Student: A nanobody has to settle on a surface of a bacterial methylated-DNA--protein-cysteine methyltransferase, possibly just one domain of it. The site is awkward: a greasy patch sits among charged and polar side chains, beside a loop with exposed backbone. A binder must fill the first without stranding the others. These are the sequences, each numbered straight along its chain rather than by an antibody scheme.
Target: MKQRTIKTTVSRLNLVEENGALIELNFVDATVSYHDNTPLLLQAEKEILEYMNGSRKEFTIPLQVEGTSFQKDVWNAMLQIPYGEVRSYGEIAKMIQRPKSCRAVGNACNKNPIAILIPCHRVIASNHKLGGFGCGADNKIRLHEIENIKL
Starting nanobody: QVQLVESGGGLVQAGGSLRLSCAVSGRTSNLYAVGWFRQAPGKEREFVATINWNSGKTLYADSVKGRFTISRDTAKNMVFLQMNSLKIEDTALYYCAVVFLSGSDLSPSPDEYSYWGQGTQVTVSS

A model of the two together, with the target as the first chain:
Amino acid sequence: MKQRTIKTTVSRLNLVEENGALIELNFVDATVSYHDNTPLLLQAEKEILEYMNGSRKEFTIPLQVEGTSFQKDVWNAMLQIPYGEVRSYGEIAKMIQRPKSCRAVGNACNKNPIAILIPCHRVIASNHKLGGFGCGADNKIRLHEIENIKL
Amino acid sequence: QVQLVESGGGLVQAGGSLRLSCAVSGRTSNLYAVGWFRQAPGKEREFVATINWNSGKTLYADSVKGRFTISRDTAKNMVFLQMNSLKIEDTALYYCAVVFLSGSDLSPSPDEYSYWGQGTQVTVSS
């Protein structure tokens, strides 16, 4: 397991790699400081910094996650939301063919292990309201600003 | 959304060969693996082969090992299945499928594959 902590315009992020894939991306405070320099972590850093400055809209980094079948369905649906677009919790529920599972979708979004790359910030509450975000509302607003999302 | 279109199916005599193609288009970012599955009438969908998109590492079902070869062209977003020494029991509808979020290394489990094509029919006659 290899880790790299990076500073961005939004927040301090920690990247975790295992078996040639990114397995975690977390918003962290200044007590977290890792410096591994694997090709994957350096490429992920490059792509994230390009995303933060507006020059990148899609990532190439392979992702690996642990979770329930339902969580993976939600995270896969989130992954398909295009840059600059949003979907409600109810829309995600419909996409995974579970239209009555809106609250459970919200819970799965909050347990997203790889923030930004699995774009939980693109999931919003009904009536175009911001909704929750596991990494804090300020971070969600900043990510929306990067993508020019206006609610 | 990601889209998958299979082609290359058809009728072939036992012992013959076919090459299947899978065109992957639309949202293809973070592609982890592309695999082939097959389904004969009245049977469950069965793993055939899969390939890691970046590394080219492969995994094959025992029933096709040595006869089938999976490959990919990352520049054209294509995956291929070369099928040699075909047997009557290889008759099935063949699907390609993609993994964006792996739970482990390459997996034969269909549950790991998030999006599927509509399939191409392979029929092997005696």

Tutor: The greasy patch is target Leu63, Val65, Trp75, Leu79 and Ile118. Around it lie Glu58, Lys72, Asp73 and Asn76, and the loop runs from Glu58 to Gly67. The binder meets them mainly with CDR1 and CDR3. Everything I say about structure or effect is what a structure prediction model expects, not a measurement, and real binding may differ.

Student: Start with a trial of two CDR3 edits, Gly103 to Val with Tyr115 to Trp. What is their expected effect on binding?

Tutor: Expected to diminish binding, by a large margin. Gly103 only grazes the target near Val65 and Lys72; Val packs against both, and its backbone hydrogen-bonds to Gln64. Tyr115 packs on Gln80 and its side chain hydrogen-bonds to the backbone of Asn76. Trp keeps the packing but loses that bond, which may contribute. The edits came together, so neither can be blamed alone. The starting design remains the best design so far.

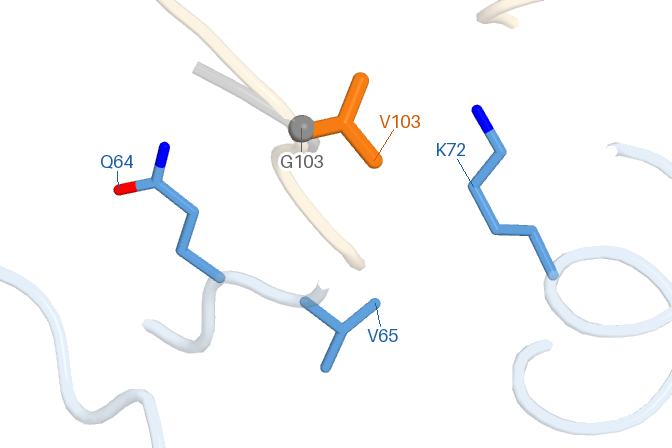
Gly103 to Val, with the old side chain gray, the new one orange, and target Gln64, Val65 and Lys72 blue. These views use one predicted model apiece and draw its polar contacts as dashes; the text goes by what most predictions agree on, which may be fewer bonds.

Student: Now Gly103 to Tyr alone. Is the effect on predicted affinity positive, negative, or null?

Tutor: Negative, though less severely than in the first trial. Tyr gains packing on Val65, Glu66 and Lys72, and neighboring Ser102 gains a hydrogen bond to Gln64. Those contacts look like gains, so they don't explain the result. The edit is dropped.

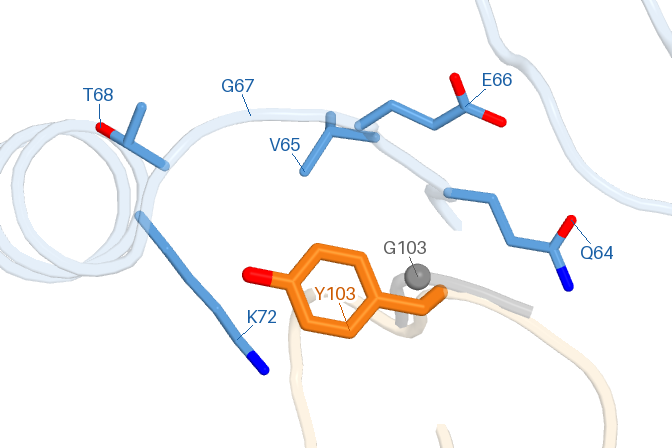
Gly103 to Tyr, beside target Gln64, Val65, Glu66, Gly67, Thr68 and Lys72.

Student: Over to CDR1. My colleague thinks the Ser29 to Ile variant is predicted to bind more poorly than the best design so far. Is that true?

Tutor: Yes, your colleague is right, and the predicted drop is large. Ser29 hydrogen-bonds to Glu58 and packs on it. Ile only brushes Glu58 and Phe59. Arg27 picks up a salt bridge with Glu58, but CDR3 loses backbone hydrogen bonds to Leu63 and Gln64. A likely reason is that a greasy side chain can't answer a charged, hydrogen-bonding one. Ser29 stays.

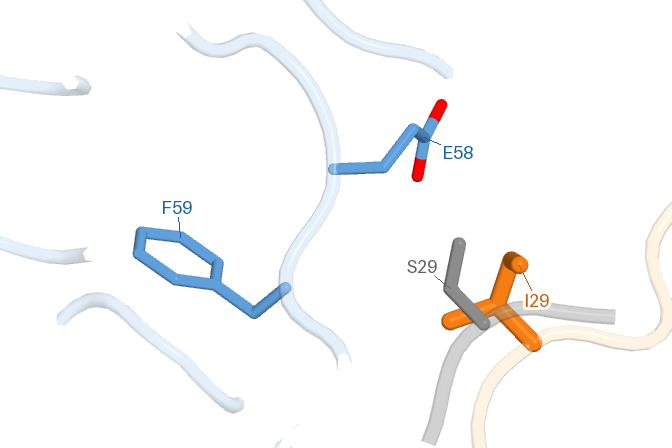
Ser29 to Ile, beside target Glu58 and Phe59.

Student: Glu112, in CDR3, forms a salt bridge with target Lys72. Is Glu112 to Tyr likely to be harmful to binding?

Tutor: Yes, likely very harmful, by the prediction. The model can't place the Tyr variant on the target with any confidence, so there are no new contacts to read. Tyr carries no negative charge to pair with Lys72, which probably matters. Glu112 is kept.

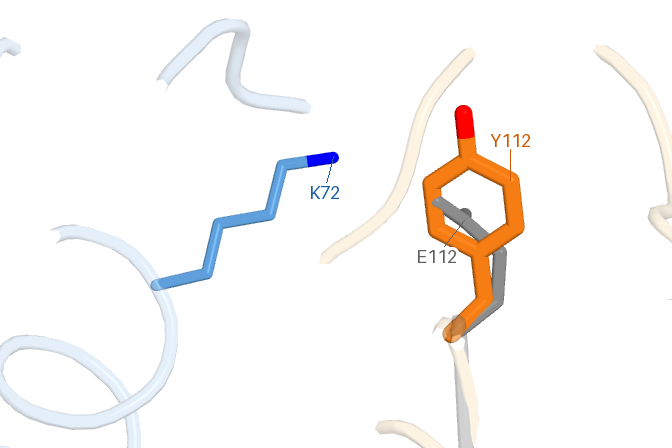
Glu112 to Tyr, laid onto the earlier design's pose beside target Lys72.

Student: Next, two CDR1 edits together, Arg27 to Leu and Ser29 to Tyr. What is the expected effect on binding?

Tutor: Expected to diminish binding, again greatly. Arg27 had packed on Leu79 and Gln80, with its side chain hydrogen-bonded to the backbone of Leu79, while Ser29 held Glu58. With both replaced, no trustworthy placement emerges. Leu and Tyr both lack Arg's positive charge, but the pair can't be untangled. Neither edit is carried forward.

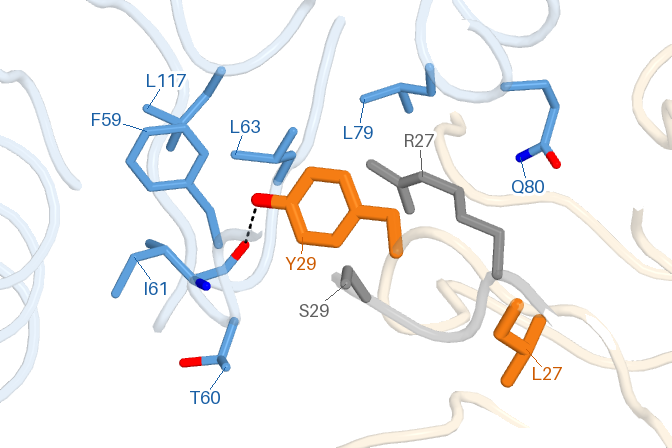
Arg27 to Leu and Ser29 to Tyr, beside target Phe59, Thr60, Ile61, Leu63, Leu79, Gln80 and Leu117.

Student: Back to position 103, with Gly103 to Leu. Positive, negative, or null for predicted affinity?

Tutor: Strongly negative. Leu packs on Val65, Glu66, Gly67 and Lys72, and Phe100 gains a backbone hydrogen bond to Asn76. Meanwhile Ser102 loses its backbone pairing with Leu63, and Ser104 its backbone bond to Gln64. Those losses may outweigh the added packing. Gly103 stays.

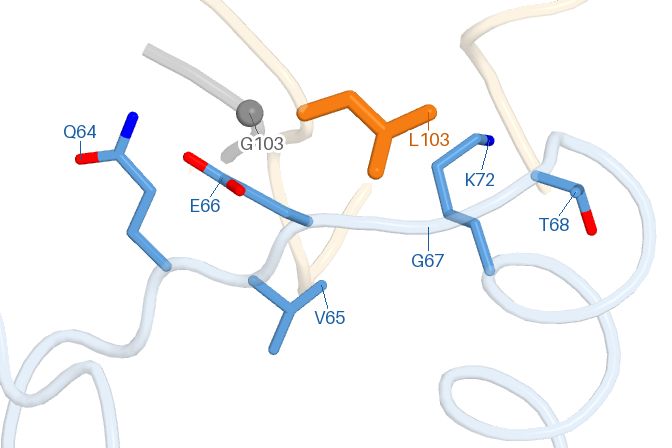
Gly103 to Leu, beside target Gln64, Val65, Glu66, Gly67, Thr68 and Lys72.

Student: Leu101 sits in CDR3 against the greasy patch. Is the Leu101 to Val variant predicted to bind more poorly than the best design so far, as my colleague thinks?

Tutor: No, it is predicted to bind more strongly. Val still packs on Leu63, Val65, Asn76, Leu79 and Ile118, giving up only Trp75, and its backbone gains a hydrogen bond to Asn76. Arg27 also forms a salt bridge with Glu58, though a few other contacts are lost. Perhaps a smaller greasy side chain lets the loop settle better. Val101 is now part of the best design so far.

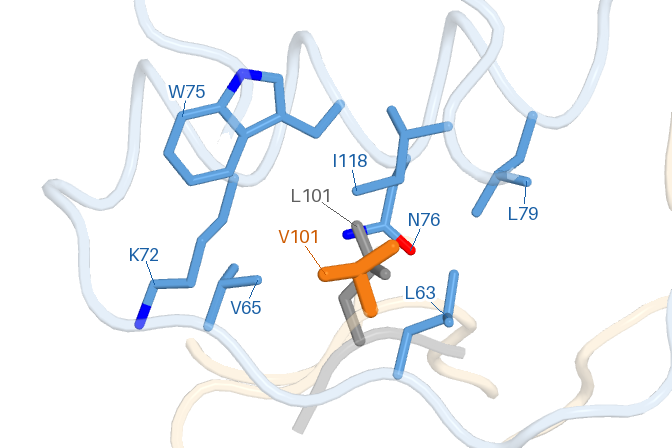
Leu101 to Val, beside target Leu63, Val65, Lys72, Trp75, Asn76, Leu79 and Ile118.

Student: On that design, take Asn30 to His in CDR1 with Ser102 to Glu in CDR3. Is the pair likely to be harmful to binding?

Tutor: Yes, likely very harmful, as modelled. Asn30 had paired backbone to backbone with Phe59, packed on it, and hydrogen-bonded through its side chain to the backbone of Ile61. Ser102 had paired through its backbone with Leu63 and Val65. The variant has no reliable modelled position, so the contacts can't say which edit did the damage. Both are dropped.

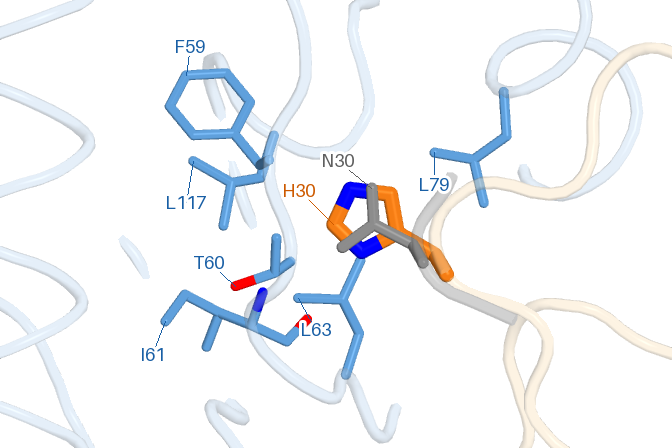
Asn30 to His, beside target Phe59, Thr60, Ile61, Leu63, Leu79 and Leu117.

Student: A gentler change at 112, then: Glu112 to Gln, nearly the same size but neutral. What is the expected effect on binding?

Tutor: Expected to diminish binding, and by a lot. Gln still hydrogen-bonds to Lys72, but the salt bridge is gone. Arg27 also loses its salt bridge with Glu58 and its packing on Pro82. Since size hardly changes, the missing negative charge is the likeliest reason. Glu112 stays.

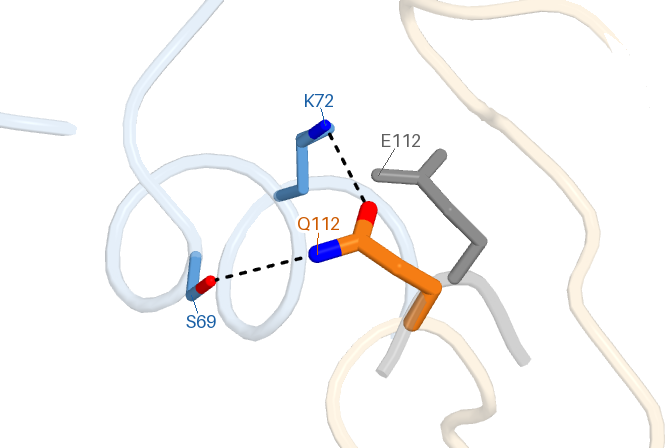
Glu112 to Gln, beside target Ser69 and Lys72.

Student: Two more together: Asn54 to Pro in CDR2 and Ser114 to Asn in CDR3. Positive, negative, or null for predicted affinity?

Tutor: Positive. Asn54 had little contact with Thr60 and Pro62; Pro packs on Pro62. Ser114 had hydrogen-bonded to Asn76 and packed on it; Asn does the same and adds a hydrogen bond to Asp73. That longer polar side chain may help, but the trial can't divide the credit. Pro54 and Asn114 join Val101 in the best design so far.

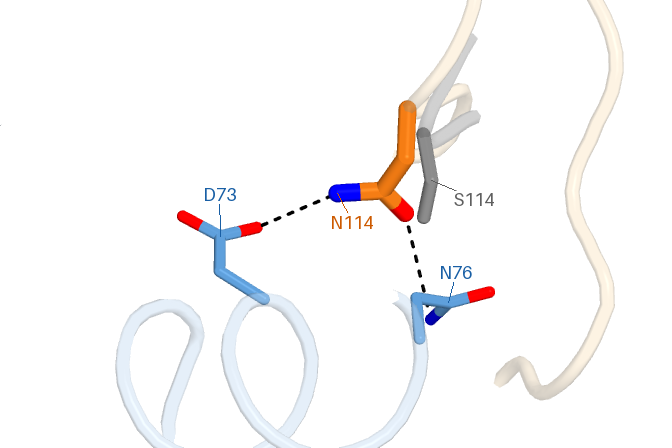
Ser114 to Asn, beside target Asp73 and Asn76.

Student: Does Asn114 to His bind more poorly in the prediction than the best design so far? My colleague thinks so.

Tutor: Yes, your colleague is right, and by a wide margin. His keeps hydrogen bonds to Asp73 and Asn76 and even adds packing on Lys72 and Asp73. Asn30 loses its packing on Leu63, a small change for so large a drop. The contacts leave this one unexplained. Asn114 remains.

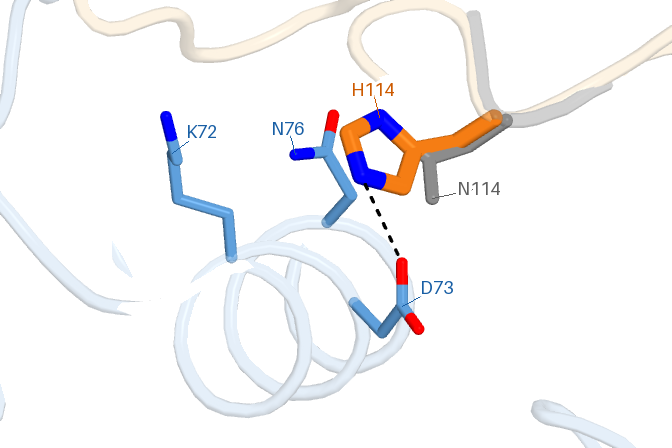
Asn114 to His, beside target Lys72, Asp73 and Asn76.

Student: Val101 to Ile restores some bulk at the greasy patch. Is it likely to be harmful to binding?

Tutor: Yes, likely harmful by the prediction, though not drastically. Ile touches the same patch residues as Val and keeps the backbone hydrogen bond to Asn76. The change shows up elsewhere: Arg27 gives up its salt bridge with Glu58 and packs on Leu79 instead. Losing that charge pairing may be the cost. Val101 is kept.

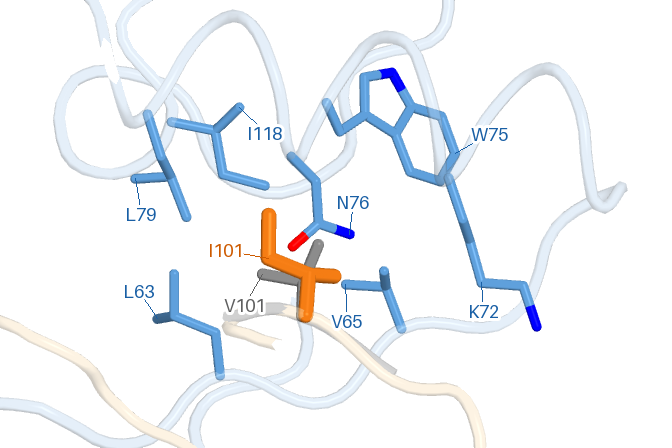
Val101 to Ile, beside target Leu63, Val65, Lys72, Trp75, Asn76, Leu79 and Ile118.

Student: At 103 again, Gly103 to Ser adds something small and polar. What is the expected effect on binding?

Tutor: Expected to enhance binding. The backbone hydrogen bond to Gln64 that Gly103 makes in this design is kept. The Ser side chain adds two more, one to the backbone of Val65 and one to Lys72. A small polar group probably suits this spot because it bonds without demanding much room. Ser103 enters the best design so far.

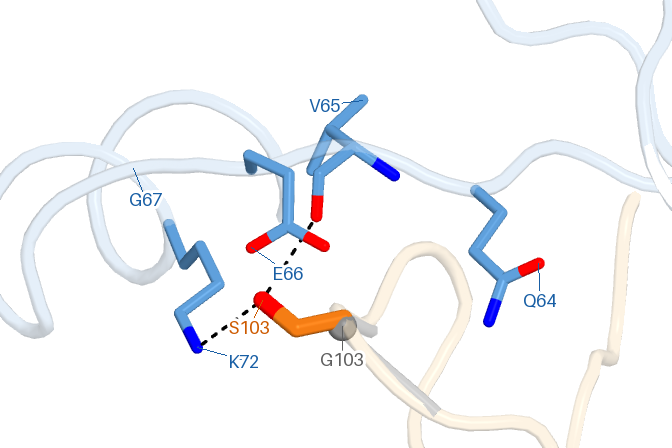
Gly103 to Ser, beside target Gln64, Val65, Glu66, Gly67 and Lys72.

Student: Ser103 to Tyr also brings a hydroxyl, but on a large ring. Positive, negative, or null for predicted affinity?

Tutor: Strongly negative. The backbone bond to Gln64 survives and the ring packs on Glu66, but both side-chain hydrogen bonds, to the backbone of Val65 and to Lys72, disappear. Tyr's size probably keeps its hydroxyl from replacing Ser's. Ser103 stays.

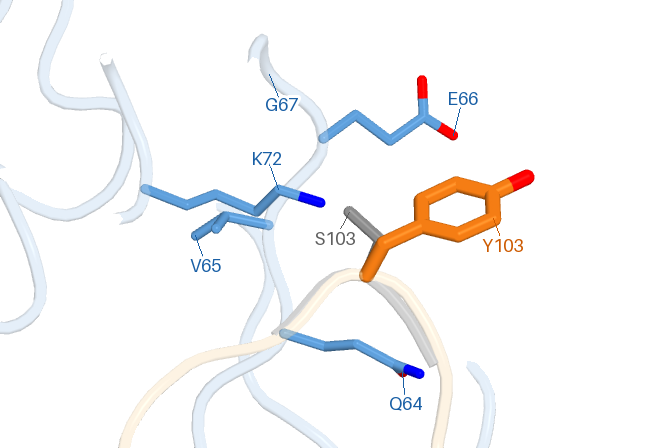
Ser103 to Tyr, beside target Gln64, Val65, Glu66, Gly67 and Lys72.

Student: My colleague thinks the Glu112 to Lys variant is predicted to bind more poorly than the best design so far. Is that so?

Tutor: Yes, your colleague is right, and the modelled loss is large. Lys hydrogen-bonds to Ser69, but it swaps a salt bridge for a positive charge near Lys72, and like charges repel. Arg27 loses its salt bridge with Glu58 too. Glu112 is retained.

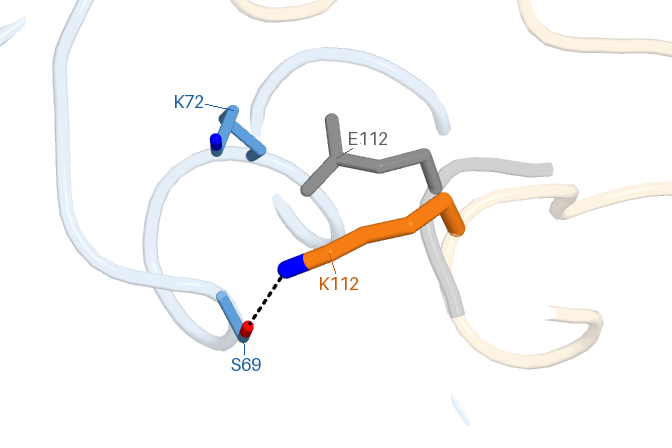
Glu112 to Lys, beside target Ser69 and Lys72.

Student: And Ser102 to Val, in the middle of the CDR3 contact: is it likely to be harmful to binding?

Tutor: Yes, likely very harmful, according to the model. Val packs on Gln64 and keeps the backbone pairing with Val65. However, Ser103 loses its side-chain bond to the backbone of Val65, and Val101 its packing on Trp75. Those neighboring losses may be the reason. Ser102 stays.

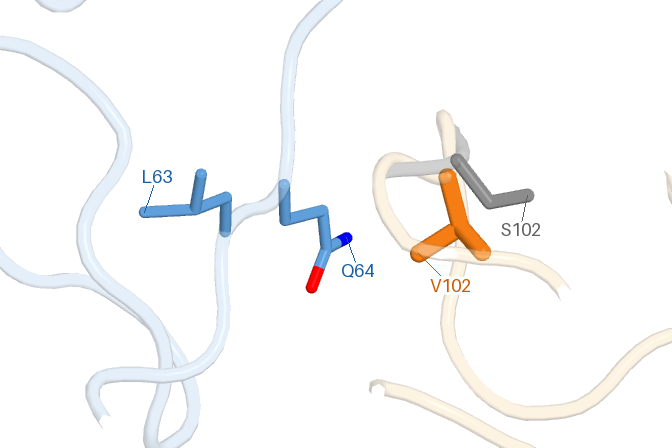
Ser102 to Val, beside target Leu63 and Gln64.

Student: Which design stands at the end?

Tutor: The one carrying Pro54, Val101, Ser103 and Asn114. It is predicted to be far better than the starting nanobody, and its modelled interface is a confident one.
Final nanobody: QVQLVESGGGLVQAGGSLRLSCAVSGRTSNLYAVGWFRQAPGKEREFVATINWPSGKTLYADSVKGRFTISRDTAKNMVFLQMNSLKIEDTALYYCAVVFVSSSDLSPSPDEYNYWGQGTQVTVSS

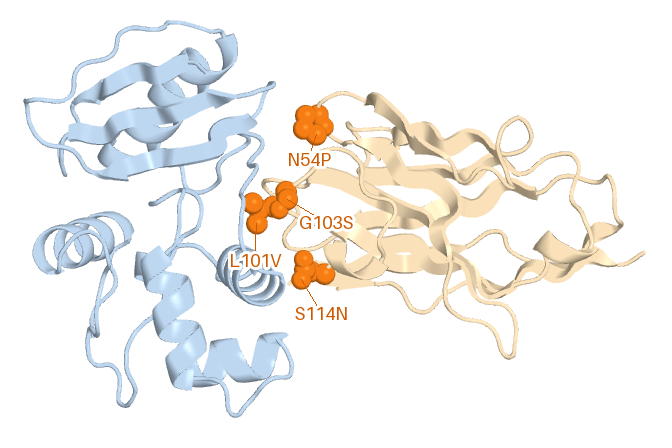
The whole final complex, target pale blue and binder pale orange, with the side chains that differ from the start as orange spheres.

Student: So what does this target want from a binder?

Tutor: The predictions favor a CDR3 that does most of the work. Position 112 wants a negative charge facing Lys72: Gln, Lys and Tyr all fare far worse. Position 101 wants a compact greasy side chain on the patch, with Val favored over both Leu and Ile. Position 103 wants something small that can hydrogen-bond; Ser is favored over Gly, while Tyr and Leu fare worse, as does Val in a paired trial. Ser102 is best left alone, since Val does badly there and Glu fails alongside another edit. At 114, Asn is favored over His, and its gain over Ser arrived together with Pro54.

In CDR1, Ser29 suits Glu58, and Ile is a poor substitute. Arg27 and Asn30 make useful-looking contacts, as does Tyr115 in CDR3, but they were changed only in pairs, so their own worth is less certain. What to avoid is bulk at 103, lost or reversed charge at 112, and the assumption that more packing means better predicted binding.